# Interface replacements in a minibinder against a Corynebacterium DUF6973 protein

The starting design was a helical, 81-residue minibinder that laid its first and third helices against a DUF6973 domain-containing protein from Corynebacterium. All structures and binding outcomes here came from computation, with nothing measured experimentally.

Target sequence: MQDADRHCIWQALTTIRSNADFATQVADAHETDHPGTPDAGDMDQTNNAIGRDVGLRHEGDEQGAINDCHDKANNGELKILKKA

Starting binder: MSEEEKEEIAKLIISFIGVLDYLLEKAKPENKLEVLYAIESTIKVLKRIAIALELDPQVLTFLEVHETIIKMMIKEEEEKQ

On binder helix 3, Phe62, Val65, His66 and Ile69 gathered around target Trp10. On helix 1, Ile14 rested against target Val26, Ala29 and His30, Ser15 hydrogen-bonded to target Asp33, and Asp21 formed a salt bridge with target Arg6.

Each mutant was made from the reference, meaning the best design so far. Residues belong to the binder unless marked as the target's.

## Mutant 1: serine 41 to lysine, threonine 61 to isoleucine, histidine 66 to arginine, threonine 68 to lysine

There was reason to expect stronger binding from these replacements, and the mutant became the reference. Ile61 added target Ser18 to its contact with target Arg17, and Lys68 packed against target Leu13. Arg66 stayed on target Trp10 and hydrogen-bonded to target His30, while Lys41 made no lasting contact. The longer side chains may have gained enough to offset repulsion from target Arg6 and Arg17, though none was tested alone.

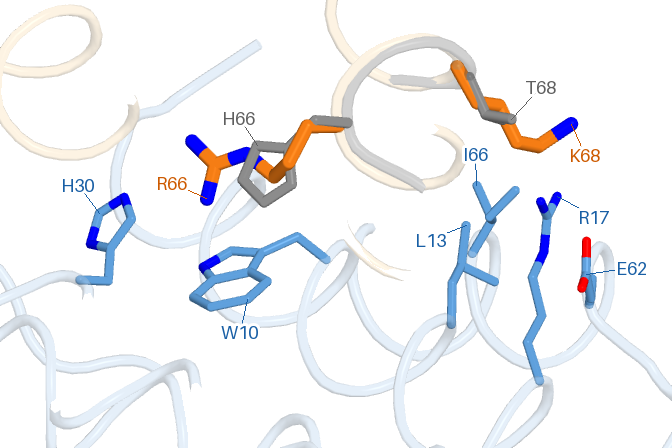
Threonine 68 to lysine and histidine 66 to arginine (old side chains gray, new orange), with target Trp10, Leu13, Arg17 and His30 in blue. In every panel, a dashed line is a polar contact in that particular model; the description keeps to bonds found in a majority of the models.

## Mutant 2: serine 15 to asparagine, phenylalanine 62 to leucine, valine 65 to lysine, methionine 72 to arginine

This was one to drop, with far worse predicted binding and no reliable placement on the target. Removing an aromatic ring from target Trp10, Phe22 and Val26 while adding charges at two hydrophobic positions probably disrupted the packing.

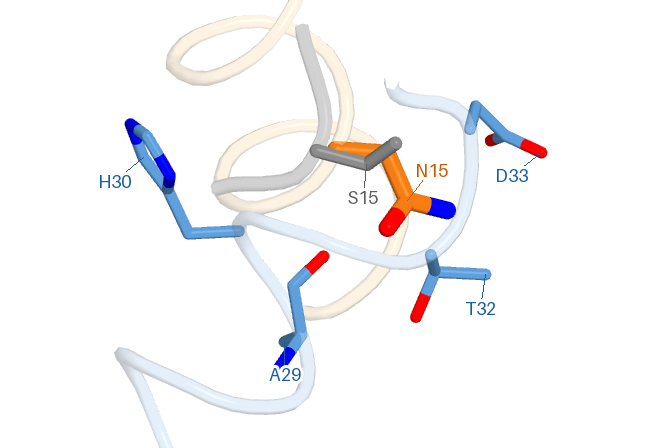
Serine 15 to asparagine, overlaid on the reference pose, near target Thr32 and Asp33.

## Mutant 3: serine 15 to histidine, tyrosine 22 to threonine

Introduced together, these replacements conserved the predicted affinity, so the reference stayed. His15 preserved the hydrogen bond to target Asp33. Thr22 only grazed the target's His34–Gly36 loop, which tyrosine had covered, and Ile14 lost target Ala29 and His30. A new hydrogen bond from Glu25 to target His34 may have compensated.

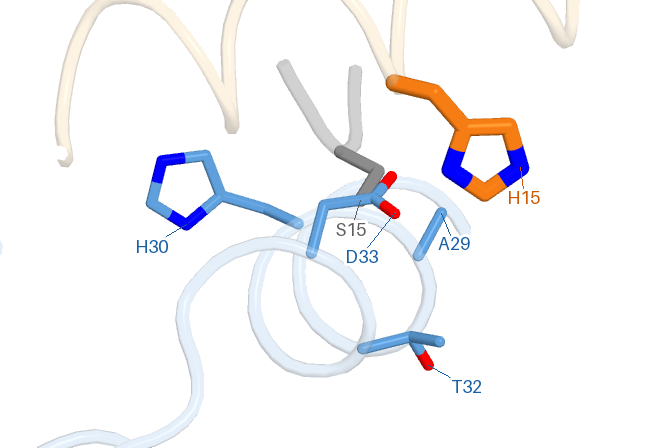
Serine 15 to histidine near target Thr32 and Asp33.

## Mutant 4: glutamine 58 to tryptophan, isoleucine 69 to tyrosine

The deal with this pair was far worse predicted binding, without a trustworthy pose. Gln58 had hydrogen-bonded to target Ser18, and Ile69 had fitted among target Arg6, Ile9 and Trp10. One or both aromatic replacements may have been too bulky.

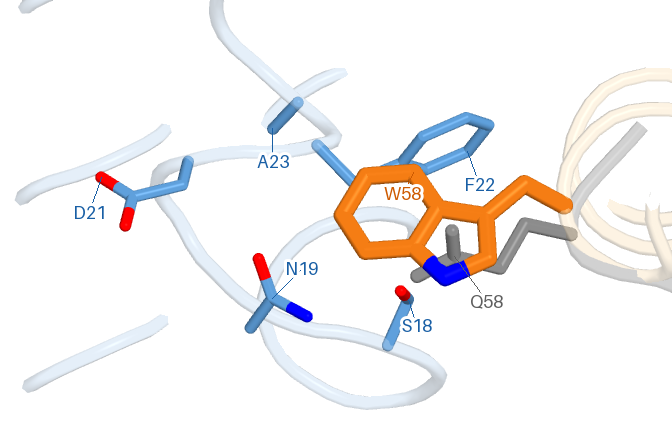
Glutamine 58 to tryptophan, overlaid on the reference pose, near target Ser18 and Phe22.

## Mutant 5: isoleucine 14 to arginine, valine 65 to glutamate

Once these were introduced, the modelled interaction weakened sharply and the binder's placement became uncertain. Ile14 had covered target Val26 and Ala29, and Val65 target Trp10 and Leu13. Burying charges there probably cost more than nearby target Arg17 could repay to the glutamate.

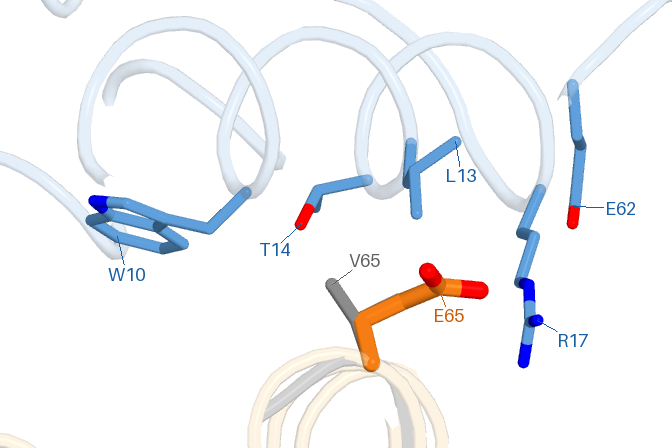
Valine 65 to glutamate, overlaid on the reference pose, near target Trp10, Leu13 and Arg17.

## Mutant 6: isoleucine 14 to valine, leucine 24 to glycine, phenylalanine 62 to tyrosine, methionine 73 to tyrosine

Judged against the reference, this mutant's predicted hold was looser. Val14 and Tyr62 kept their predecessors' partners, but positions 72 and 73 both lost target Met1, and Ile61 lost target Ser18. Those losses, perhaps with glycine destabilizing helix 1, seemed to outweigh a new salt bridge from Lys68 to target Glu62.

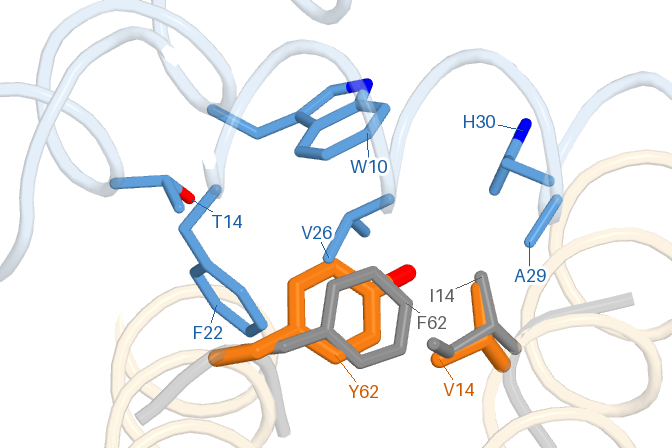
Phenylalanine 62 to tyrosine and isoleucine 14 to valine, with target Trp10, Phe22 and Val26.

## Mutant 7: tyrosine 22 to glycine, leucine 24 to glutamate, glutamate 64 to leucine, valine 65 to glutamate

There was reason to expect much weaker binding, and no dependable pose emerged. Leu24 and Glu64 had only brushed the target, so the likelier causes were another charge at position 65 and the removal of Tyr22's ring from the target loop.

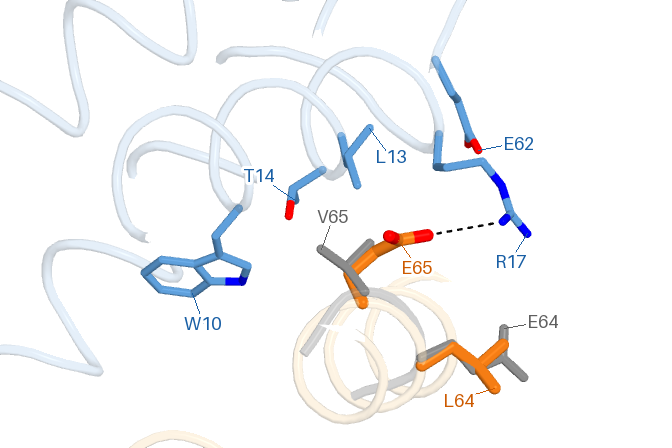
Valine 65 to glutamate and glutamate 64 to leucine, with target Trp10, Leu13 and Arg17.

## Mutant 8: tyrosine 22 to serine, arginine 66 to proline

This mutant was a drop, predicted to bind worse. Ser22 scarcely reached target His34, and Pro66 gave up target Trp10 and His30. Proline may also have distorted helix 3, since Ile61 lost target Ser18 and Val65 lost target Arg17.

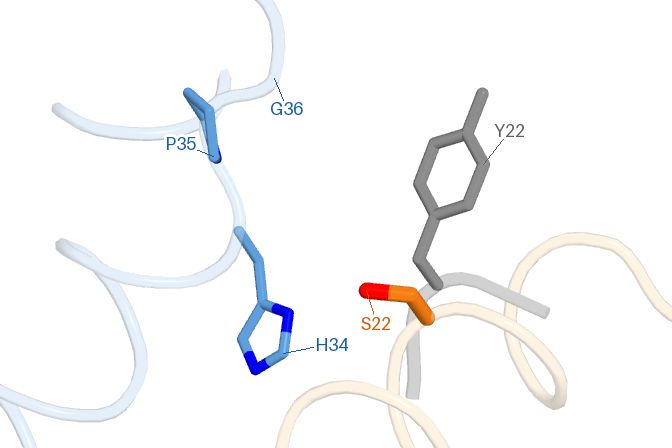
Tyrosine 22 to serine beside target His34, Pro35 and Gly36.

## Mutant 9: lysine 11 to arginine, glutamate 25 to leucine, lysine 68 to glutamine, isoleucine 69 to alanine

Introduced into the binder, these severely compromised the predicted affinity and left the pose unresolved. Alanine was probably too small to fill Ile69's place against target Ile9 and Trp10, and leucine could not reproduce Glu25's salt bridge with target Arg6.

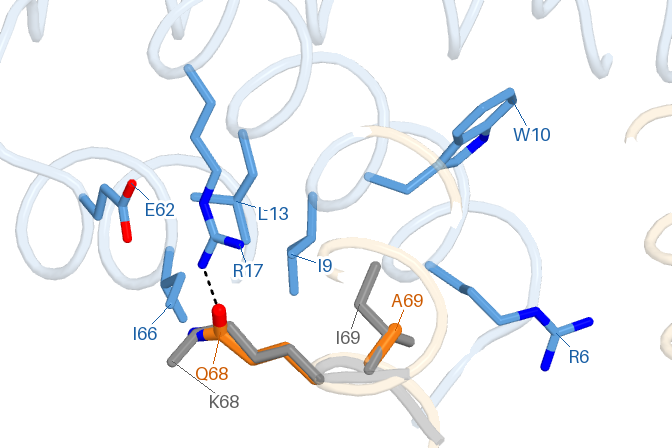
Lysine 68 to glutamine and isoleucine 69 to alanine, with target Ile9, Trp10 and Leu13.

## Mutant 10: tyrosine 22 to phenylalanine, arginine 66 to histidine

Here the deal was about the same predicted binding, and the reference stood. Phe22 still lay against target His34 and Pro35. His66 kept target Trp10 without the hydrogen bond to target His30, suggesting that neither that bond nor the tyrosine hydroxyl was essential.

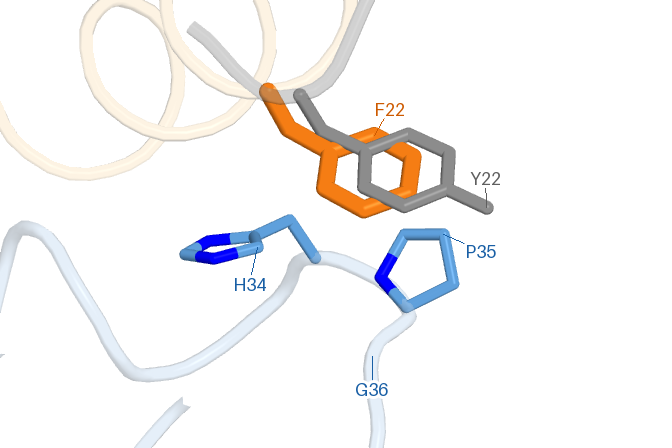
Tyrosine 22 to phenylalanine beside target His34, Pro35 and Gly36.

## Mutant 11: isoleucine 14 to leucine, serine 15 to tyrosine, isoleucine 61 to tryptophan, valine 65 to methionine

Once these went in, the computed interaction weakened greatly, with no credible bound arrangement. Ser15 had met target Asp33, while Ile61 and Val65 shared target Arg17. Enlarging all three may have crowded the interface.

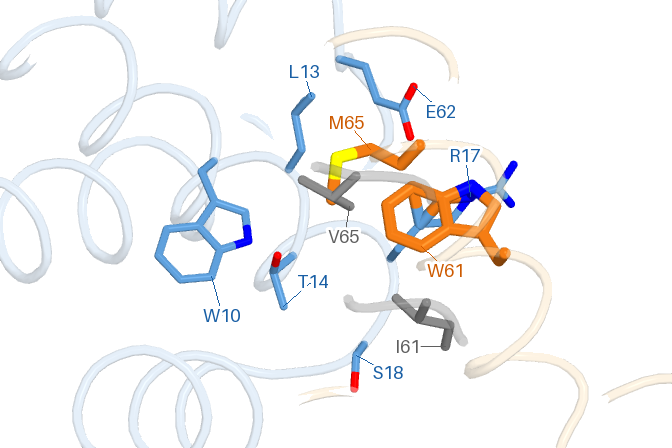
Valine 65 to methionine and isoleucine 61 to tryptophan, with target Trp10, Arg17 and Ser18.

## Mutant 12: leucine 33 to glutamate, lysine 41 to serine, arginine 66 to histidine, lysine 68 to glutamate

Against the reference, the predicted hold was neither firmer nor looser, so nothing was carried forward. Glu68 traded packing against target Leu13 for a salt bridge with target Arg17, but approached the like charge of target Glu62, possibly cancelling the gain. His66 retained target Trp10, Leu24 took over from Met73 against target Arg6, and positions 33 and 41 stayed off the interface.

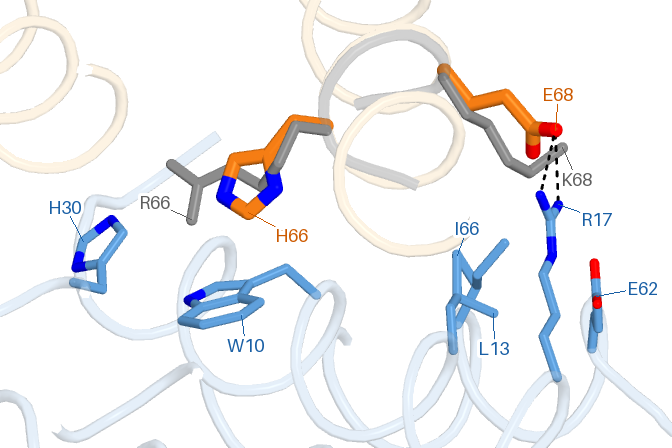
Lysine 68 to glutamate and arginine 66 to histidine, with target Trp10, Arg17 and Glu62.

## Mutant 13: glutamate 25 to asparagine, glutamine 58 to arginine

There was reason to expect stronger binding from this pair, which gave the new reference. Glu25 had paired with target Arg6 but sat near the negative target Asp3 and Asp44. Neutral Asn25 hydrogen-bonded to both target Asp3 and Arg6, plausibly relieving that repulsion. Arg58 kept target Phe22 and lost the hydrogen bond to target Ser18; its contribution could not be separated.

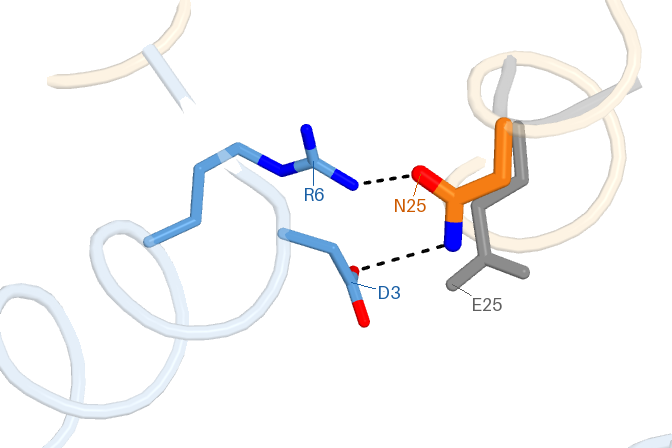
Glutamate 25 to asparagine beside target Asp3 and Arg6.

## Mutant 14: aspartate 21 to serine, arginine 66 to glycine

This one was a drop, with far worse expected binding. Ser21 reduced the salt bridge with target Arg6 to a hydrogen bond, and Gly66 lost target Trp10 and His30. Ile61 and Phe62 also came off target Ser18 and Phe22, respectively, perhaps because glycine loosened helix 3.

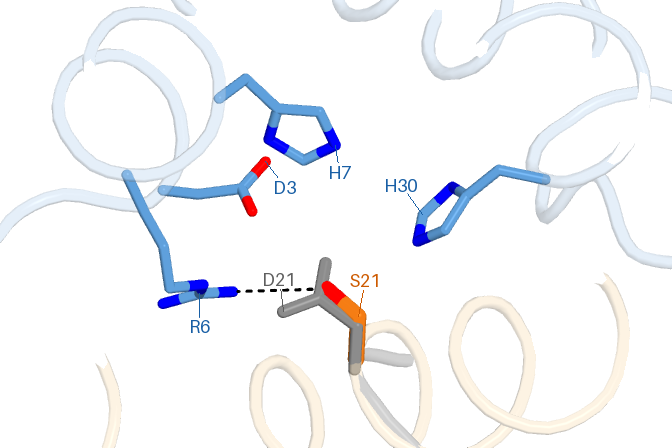
Aspartate 21 to serine near target Asp3, Arg6 and His30.

## Mutant 15: tyrosine 22 to phenylalanine, isoleucine 61 to threonine, arginine 66 to histidine, methionine 72 to leucine

Introduced together, these compromised the predicted affinity. Thr61 lost target Ser18, Leu72 hardly reached target Met1 and Ile66, and Phe62 lost target Phe22, although Lys68 gained a salt bridge with target Glu62. Because Phe22 and His66 had been tolerated together in mutant 10, positions 61 and 72 were the likelier causes.

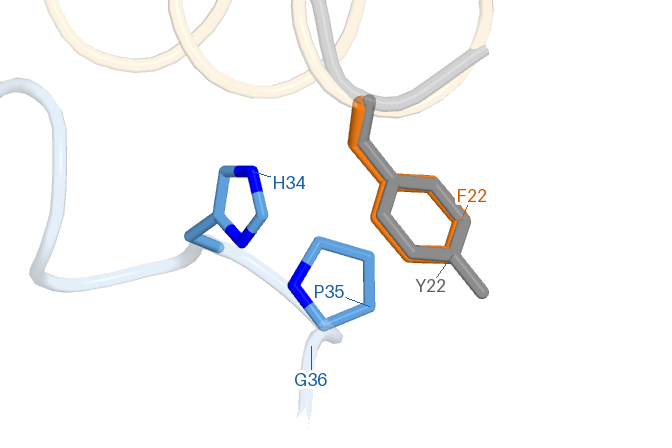
Tyrosine 22 to phenylalanine with target His34, Pro35 and Gly36.

## Mutant 16: tyrosine 22 to arginine, methionine 73 to leucine

The upshot for this pair was worse predicted binding. Arg22 still met target His34 and Pro35, and Leu73 still met target Met1 and Arg6. Only Asn25's packing against target Asp3 disappeared, so the contacts explained little.

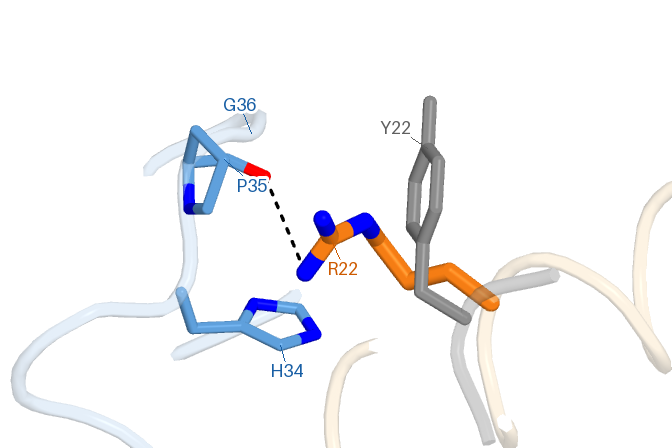
Tyrosine 22 to arginine beside target His34, Pro35 and Gly36.

## What this target wants from a binder

The best design was mutant 13, with a confidently modelled interface and better predicted binding than the start. It combined Lys41, Ile61, Arg66 and Lys68 from mutant 1 with Asn25 and Arg58.

Final binder: MSEEEKEEIAKLIISFIGVLDYLLNKAKPENKLEVLYAIEKTIKVLKRIAIALELDPRVLIFLEVREKIIKMMIKEEEEKQ

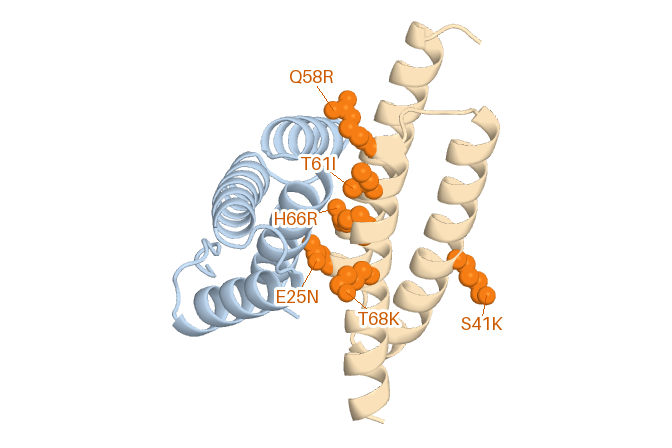
The final complex, with the target pale blue, the binder pale orange and side chains changed from the start as orange spheres.

The predictions favored snug hydrophobic side chains: Phe62, Val65 and Ile69 around target Trp10, Ile14 on target Val26, Ile61 along target Arg17 and Ser18, and methionines 72 and 73 against target Met1. Near target Arg6, they favored acidic Asp21 and a neutral hydrogen-bonding residue at 25. Position 66 accepted arginine or histidine, both reaching target Trp10, while positions 15, 22 and 68 allowed some variety.

Because replacements always came in groups, the warnings are inferences. The predictions argued against charges at 14 or 65, much larger or smaller side chains at 69, losing Asp21's salt bridge, and proline or glycine at 66.